# Side-chain substitutions in a minibinder against a Photorhabdus avidin family protein

The target is an avidin family protein from Photorhabdus, and the sequence used here may represent just one domain of it.

Target sequence: MLLEEIIRKSVATKRMIGLDNIDSNNADISGKWANELGSTIEIIQPNKSAFFTGKYISAVSAGGGSTTGSITGNICGNLIVFLVNWDEYAAITSWVGQIDINSPFIVTTQTTTAKNSFPEKITTLWMMTSRPEDIKDEWASINSGTDTFHRINK

The site is a surface of β-strands bordered by loops, with a mixture of hydrophobic and polar side chains. A 93-residue minibinder meets it with helix 2, helix 3 and the loop between them.

Starting binder sequence: SREVEELQEEFDELDRIAQRRMREFRAAKNPDPDLLEILEVSLKAARQLRAQVDKLPEFSPKARQLEIAVLNRFAVALRRELEEAAKEIAALN

Here is the predicted structure of the unmutated complex.
């Protein structure tokens, strides 16, 4: 009930401000990004497409398993959601968030050549589902956190 | 479940549609490399999302419901992208 109400309000807001018809304004996130732990994502996004694929490569050595997976994602303007299908983990992780690219602060009254001093970032919340130790706990299978990715080596 | 079966069928259909668009694109006289890239990503997305449906957790109904909602959203968005690609391919004629 509450989730459906939030979704309905979000759809109504987009229609009010006309976002449902501006697919050409999708952010360009192609290339490589890293988080603070050194995990990387490599994104393949056709020319400002709403869809992208990629690969997640974790900063390894945490617990002896593979920490790679395939990315499938969708962009609406500066909003992002993507899923990772982990190669060797019985877990599903999704990220929802916002893309912050250098647009409003690129043009200044300054004459400097280093106008884009702020790295582009993707700020996310993630949810991971895995088998809990106590299956009676309704929420024990769901873990969440934050993750921020910064663009590296275009 | 009925929702899972509908998602499986939807992504299987989107895979077939993407393959058909690829064949139509290859038959066109003036191929646009950007359109080819969109079709390749769309086909890959359909297959990766189909694999996610097969991995939906059964041990947590709440996690399952959340992932189903996300997968439904992806299916709608992917269908729209393939419909736009069909219009662009037709314009190559």
């Amino acid at each position: 009930m509450l989730l459906e109400e939030i979704i309905r309000k979000s759809v109504a807001t987009k229609r009010m401000i006309g976002l449902d018809n501006i697919d050409s304004n999708n952010a360009d996130i192609s290339g490589k990004w890293a988080n603070e732990l050194g995990s990387t994502i490599e994104i393949i996004q056709p020319n400002k497409s709403a869809f992208f694929t990629g690969k997640y490569i974790s900063a390894v050595s945490a617990g002896g398993g593979s920490t790679t997976g395939s990315i499938t994602g969708n962009i609406c303007g500066n909003l992002i959601v993507f899923l990772v299908n982990w190669d060797e983990y019985a877990a599903i992780t999704s990220w929802v968030g916002q893309i912050d690219i250098n647009s409003p602060f690129i043009v200044t009254t300054q004459t400097t050549t280093a106008k884009n001093s702020f790295p582009e970032k993707i700020t996310t919340l993630w949810m991971m589902t895995s088998r809990p130790e106590d299956i009676k706990d309704e929420w024990a299978s769901i873990n969440s956190g934050t993750d921020t990715f910064h663009r590296i080596n275009k | 479940s009925r929702e899972v079966e509908e998602l499986q069928e939807e992504f299987d259909e989107l895979d077939r549609i993407a393959q058909r668009r690829m064949r139509e694109f290859r038959a066109a006289k003036n191929p646009d490399p950007d359109l080819l890239e969109i079709l390749e990503v769309s086909l890959k997305a359909a297959r990766q999302l189909r694999a996610q449906v097969d991995k939906l957790p059964e041990f947590s109904p709440k996690a399952r419901q959340l992932e189903i909602a996300v997968l439904n959203r992806f299916a709608v968005a992917l269908r729209r992208e393939l419909e736009e690609a069909a219009k662009e391919i037709a314009a190559l004629n």

The structures and binding outcomes described here come from structure prediction, not from measurement. Each variant is made from, and compared with, the parent sequence, meaning the best design up to that point.

## Variant 1: F74->Q

Binder F74, on helix 3, lies across the target's F51, T72, G73, N74, V81 and L83. Replacing it with glutamine is predicted to impair binding. The binder can no longer be placed reliably, so there are no new contacts to interpret. A polar amide is probably a poor substitute for an aromatic ring over this largely hydrophobic patch, and F74 stays.

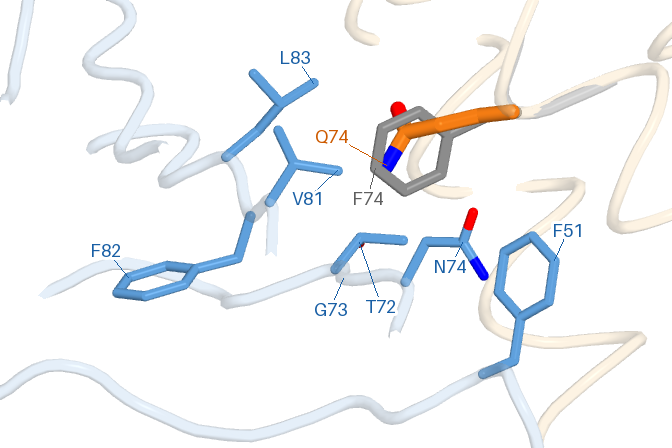
F74->Q, with the old side chain in gray, the new one in orange, and target residues including F51, V81 and L83 in blue. In every panel, a dashed line is a polar contact in that particular model; only those that persist from model to model count as bonds in the text.

## Variant 2: V41->M

On helix 2, binder V41 rests against the target's P46 and F52. The methionine variant underperforms in silico, and its position on the target becomes uncertain. Both side chains are hydrophobic, so the likely problem is shape: the spot seems to suit a short, β-branched residue better than a longer one.

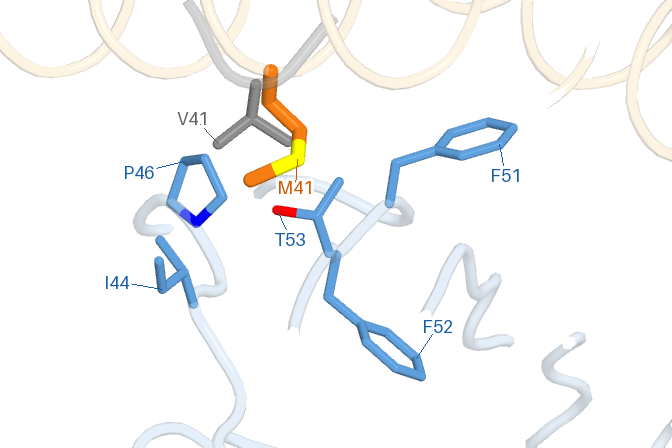
V41->M beside target residues P46, F51 and F52.

## Variant 3: L78->G

Binder L78, on helix 3, touches the target's F51, and glycine removes its side chain altogether. The predicted effect is negative, with no dependable arrangement of the complex. Uncovering the target's ring could be responsible, as could glycine's tendency to destabilize a helix; this substitution cannot separate the two.

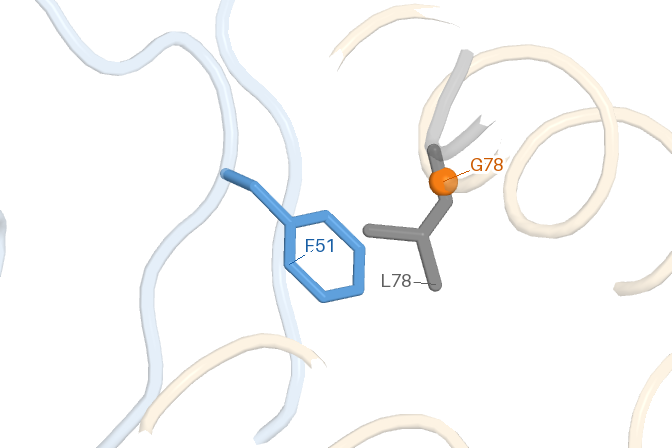
L78->G next to the target's F51.

## Variant 4: E67->M

Binder E67 extends from helix 3 to the target's I92. Methionine here is predicted to improve binding, and the variant becomes the parent sequence.

M67 meets the same isoleucine, which presumably prefers a nonpolar neighbor to a carboxylate that is costly to desolvate. Nearby shifts may also contribute. Binder Q52 reaches target I92, binder K55 hydrogen bonds to the backbone of target A91, and binder E58 forms a salt bridge with target R131. Meanwhile, binder F59 loses the target's R131, P132 and S141.

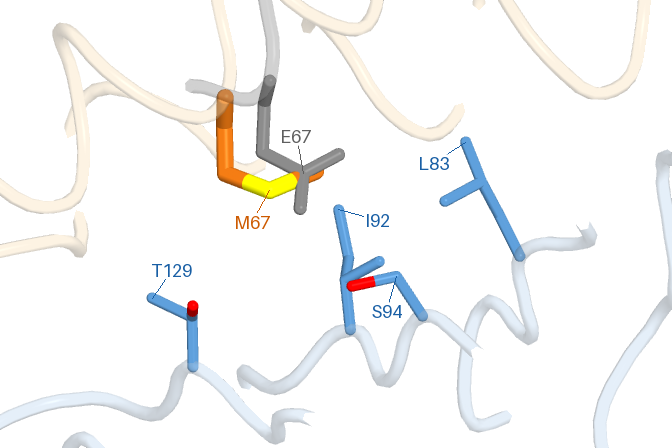
E67->M with target residues L83, I92, S94 and T129.

## Variant 5: L71->F

Binder L71, a turn further along helix 3, only grazes the target's L83. With phenylalanine, the design is predicted to bind more weakly than the parent sequence. The ring does make fuller contact with target L83, so the contacts alone do not explain the result. Leucine is kept.

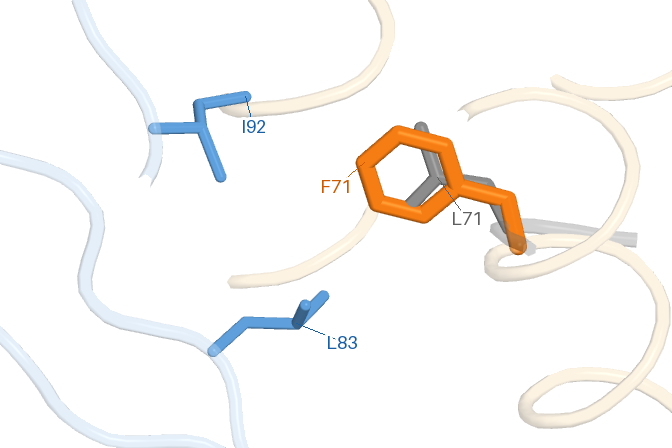
L71->F near the target's L83 and I92.

## Variant 6: Q48->T

Binder Q48, on helix 2, lies against target S70 and hydrogen bonds to target T72 and the backbone of target I71. Substituting threonine has a strongly negative predicted effect. No reliable binding geometry emerges. Threonine is polar too, but it is probably too short to reach the partners that the glutamine amide engages.

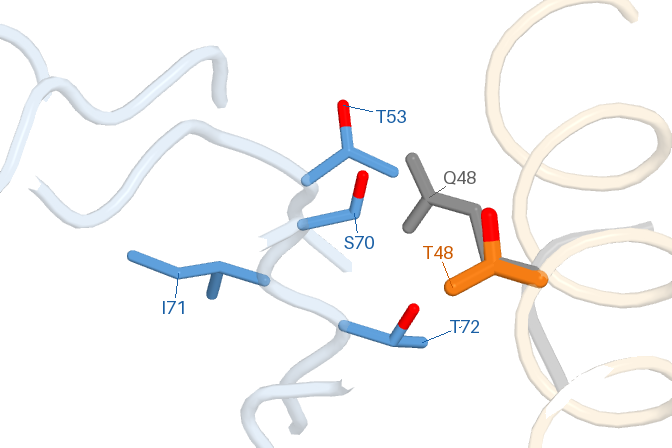
Q48->T alongside target residues S70, I71 and T72.

## Variant 7: Q52->A

In the parent sequence, binder Q52 on helix 2 contacts the target's L83, N85 and I92. Trimming it to alanine is predicted to improve binding greatly, and the substitution is carried forward with M67.

A52 touches only target N85, and binder V70 loses its contact with target L83, so added contacts cannot account for the gain. Perhaps glutamine crowds the interface or holds an unsatisfied amide against hydrophobic side chains. Alanine would relieve either problem, and it also favors a helix.

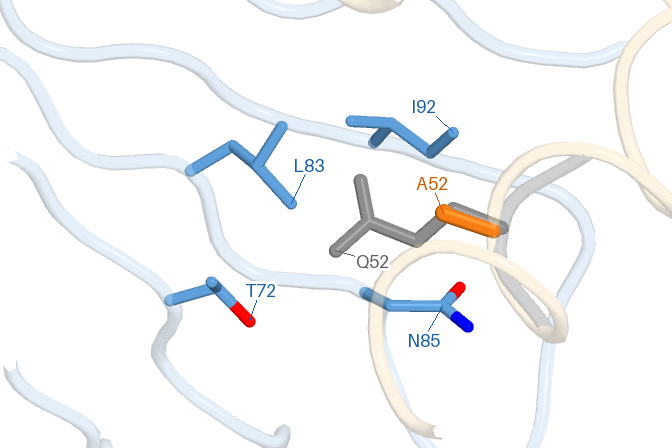
Q52->A facing the target's L83, N85 and I92.

## Variant 8: R80->Q

Binder R80, on helix 3, has no persistent partner on the target. Changing it to glutamine leaves predicted binding essentially unchanged. Q80 finds no partner either, which suggests that this charge matters little to the interface. The parent sequence keeps arginine.

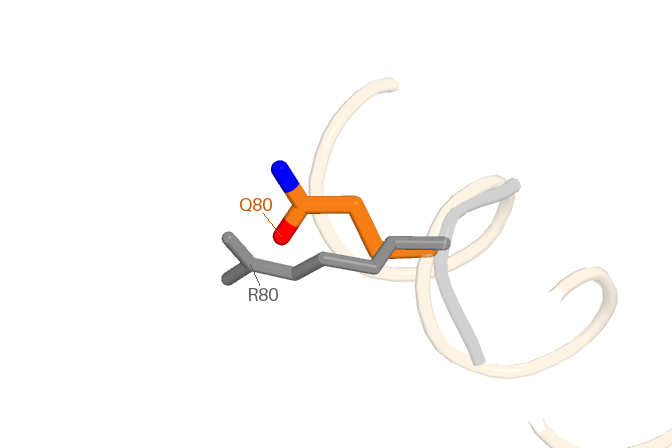
R80->Q, with no target residue near enough to be drawn.

## Variant 9: K62->L

Near the start of helix 3, binder K62 lies against the target's E138 and W139, and its backbone hydrogen bonds to that of E138. Leucine underperforms in silico and is not adopted. It still touches both target residues, but the backbone hydrogen bond is gone. Lysine may position this end of the helix better, and its positive charge plausibly suits the acidic target loop.

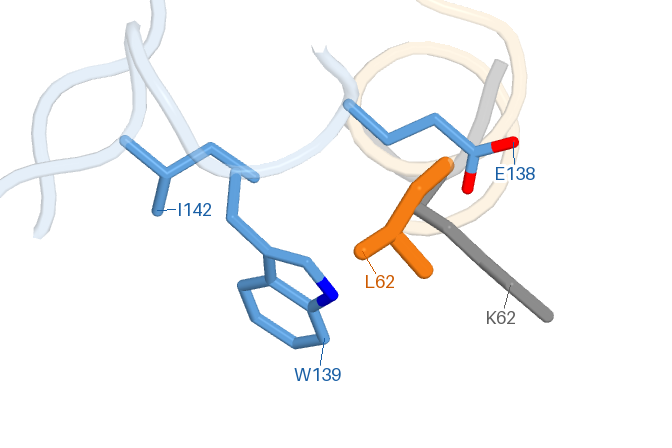
K62->L with target residues E138, W139 and I142.

## Variant 10: S42->Y

Binder S42, on helix 2, makes no consistent contact with the target. The tyrosine variant outperforms the parent sequence in silico and takes its place.

Y42 reaches the target's F51, probably covering aromatic surface that serine is too small to shield. Binder I38 also gains contact with target S49, and binder F74 with target F82. Binder E81 exchanges its hydrogen bond to target S49 for contact with target A50.

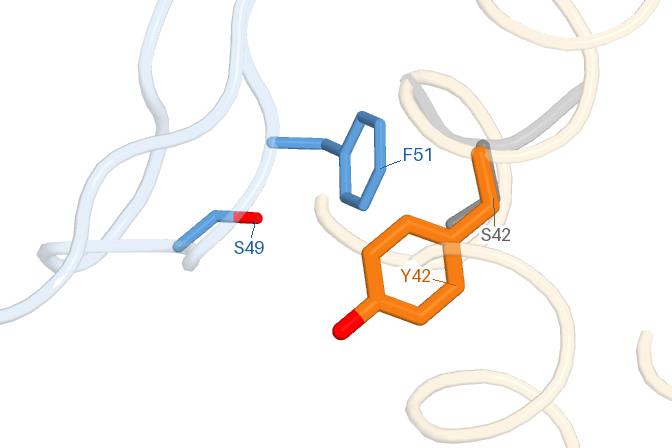
S42->Y beside the target's S49 and F51.

## Variant 11: E58->Q

At the end of helix 2, binder E58 lies along the target's R131 and forms a salt bridge with it. The predicted effect of glutamine is about neutral. Q58 stays against the arginine and hydrogen bonds to it, so an uncharged polar partner appears to be enough. E58 remains in the parent sequence.

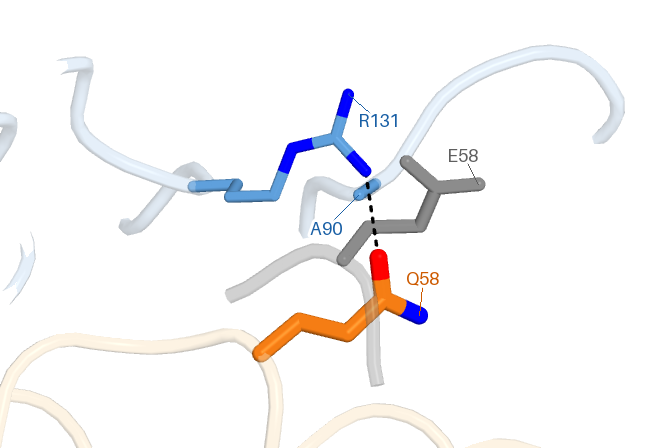
E58->Q near target residues A90 and R131.

## Variant 12: A45->Y

Binder A45, in the middle of helix 2, makes only glancing contact with the target's F51, T53 and T72. Tyrosine at this position is predicted to impair binding severely.

Y45 presses against the target's F51, T72 and N74 and hydrogen bonds to N74. However, binder F74 loses target F51, binder L49 loses target L83, and binder I38 loses target S49. The large ring seems to act as a wedge, making its own contacts at the expense of its neighbors. Alanine stays.

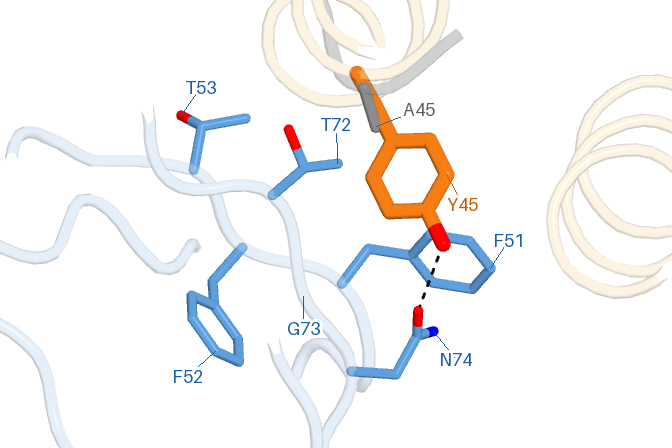
A45->Y among target residues including F51, T53, T72 and N74.

## Variant 13: Q48->T with Y42 and A52 present

The threonine substitution recurs in the current parent sequence, where binder Q48 still hydrogen bonds to target T72 and the backbone of target I71. This variant is predicted to bind far more weakly. T48 touches target S70 but makes neither hydrogen bond. A large penalty in both backgrounds supports the idea that glutamine's reach and amide group matter here.

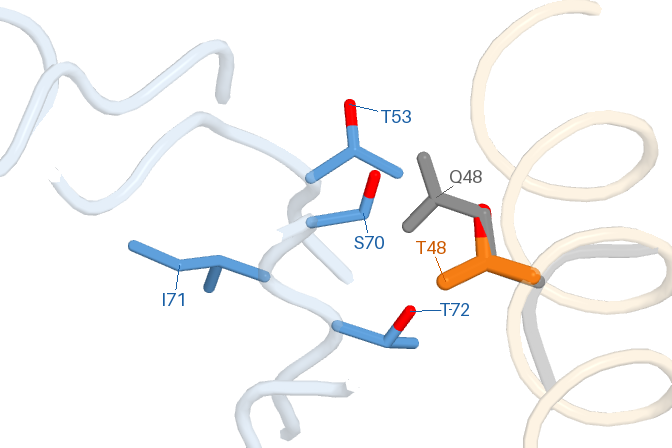
Q48->T with the target's T53, S70, I71 and T72.

## Variant 14: A52->Q

Binder A52 touches target N85, and this substitution restores the starting glutamine. The predicted effect is negative, so alanine is retained.

Q52 again contacts the target's L83, N85 and I92, while binder M67 gains target T129 and binder V70 regains target L83. In exchange, binder L49 loses target L83, and binder F74 loses the target's N74 and F82. This fits the crowding explanation, in which a longer residue at binder position 52 disturbs how the neighboring side chains settle.

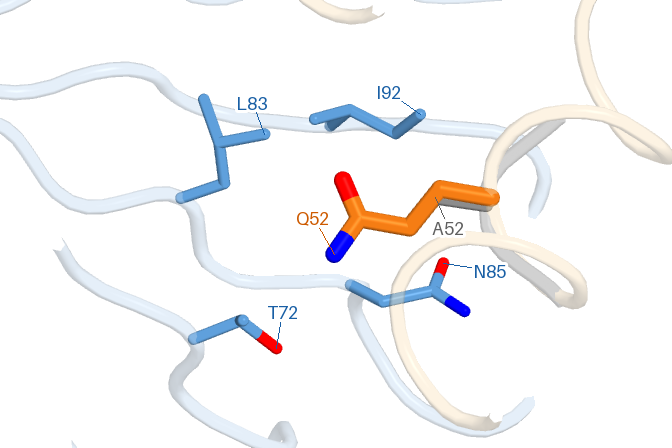
A52->Q opposite target residues L83, N85 and I92.

## Variant 15: V41->L

Binder V41 now nestles against the target's P46, F51 and F52. Leucine, one carbon larger, underperforms in silico. It keeps the same partners, but binder I38 loses target S49 and binder E58 no longer lies closely against target R131. Taken with the methionine result, this suggests that extra length here upsets the seating of helix 2.

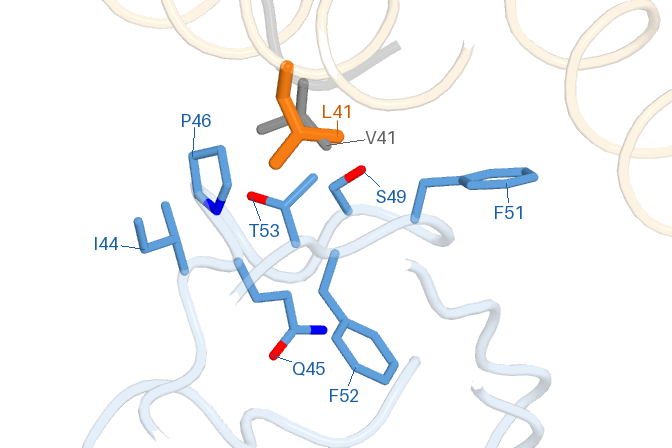
V41->L with target residues including P46, S49, F51 and F52.

## Variant 16: A51->L

Binder A51, on helix 2, just brushes the target's N85. With leucine, the design performs about as well in silico as the parent sequence, which is retained. L51 also only skims that asparagine, so the added bulk probably lies outside the closely fitted part of the interface.

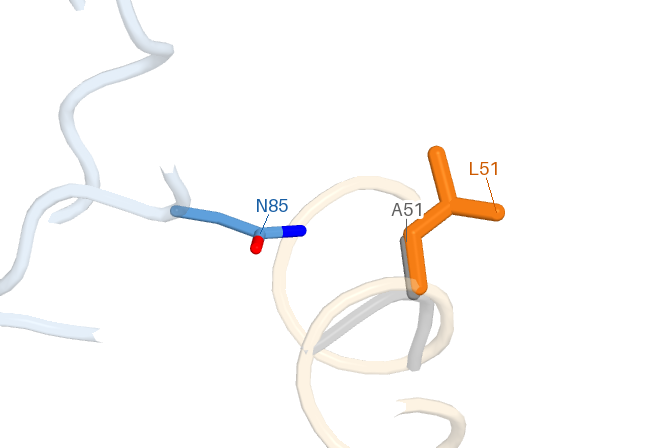
A51->L near the target's N85.

## Variant 17: F59->W

Binder F59, in the loop between helices 2 and 3, sits against the target's A91, I92, T129 and S130. Enlarging it to tryptophan is predicted to impair binding.

W59 keeps those partners, adds target R131 and hydrogen bonds to the backbone of target A90, so the local contacts do not explain the penalty. Further away, binder F74 loses target F82, which may mean that the larger ring shifts helix 3. Phenylalanine is kept.

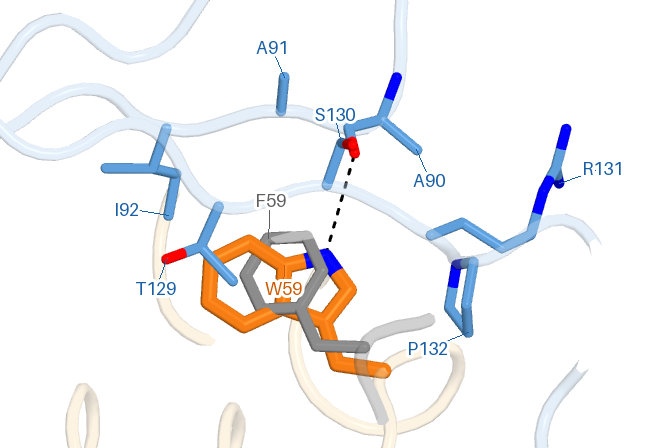
F59->W among target residues including A90, I92, T129 and R131.

## The design with S42->Y, Q52->A and E67->M

The best design of the series is variant 10, which combines S42->Y, Q52->A and E67->M. It is predicted to bind far more tightly than the starting design, and its interface is modelled with confidence.

Final binder sequence: SREVEELQEEFDELDRIAQRRMREFRAAKNPDPDLLEILEVYLKAARQLRAAVDKLPEFSPKARQLMIAVLNRFAVALRRELEEAAKEIAALN

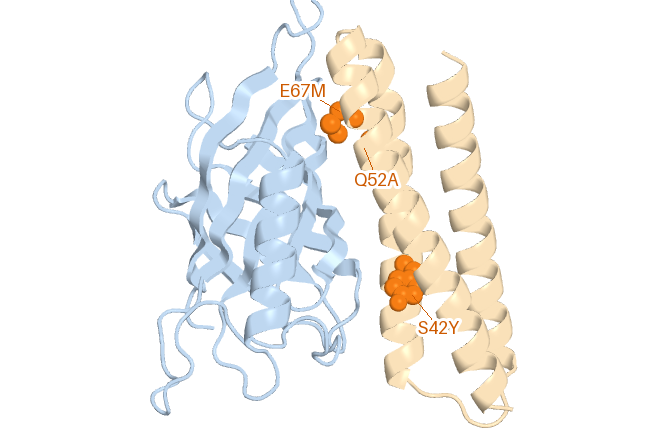
The final complex, with the target in pale blue, the binder in pale orange, and the side chains from S42->Y, Q52->A and E67->M as orange spheres.

## What this target wants from a binder

The predictions favor hydrophobic cover around the target's F51, supplied by binder V41, Y42, F74, A77 and L78. Among the residues tried, they prefer compact valine at 41, aromatic rings at 42 and 74, and leucine at 78. Around the target's I92, they favor methionine over glutamate at binder position 67 and phenylalanine over tryptophan at 59.

The clearest polar preference is for binder Q48, which reaches the target's T72 and I71 backbone. Lysine is favored over leucine at binder position 62, beside target E138, while either glutamate or glutamine at binder position 58 suits target R131. Binder K55 hydrogen bonds to the target's N85 and nearby backbone in the final model, though no variant tests it.

The predictions also favor alanine at binder positions 45 and 52, where helix 2 appears to have little room against the strands. They disfavor shortening binder Q48, removing the hydrophobic side chains at binder positions 74 and 78, and adding bulk at 41, 45, 52, 59 or 71. A larger side chain helps at binder position 42, where it reaches the target's F51, but elsewhere new local contacts often come with losses among the neighbors and weaker predicted binding.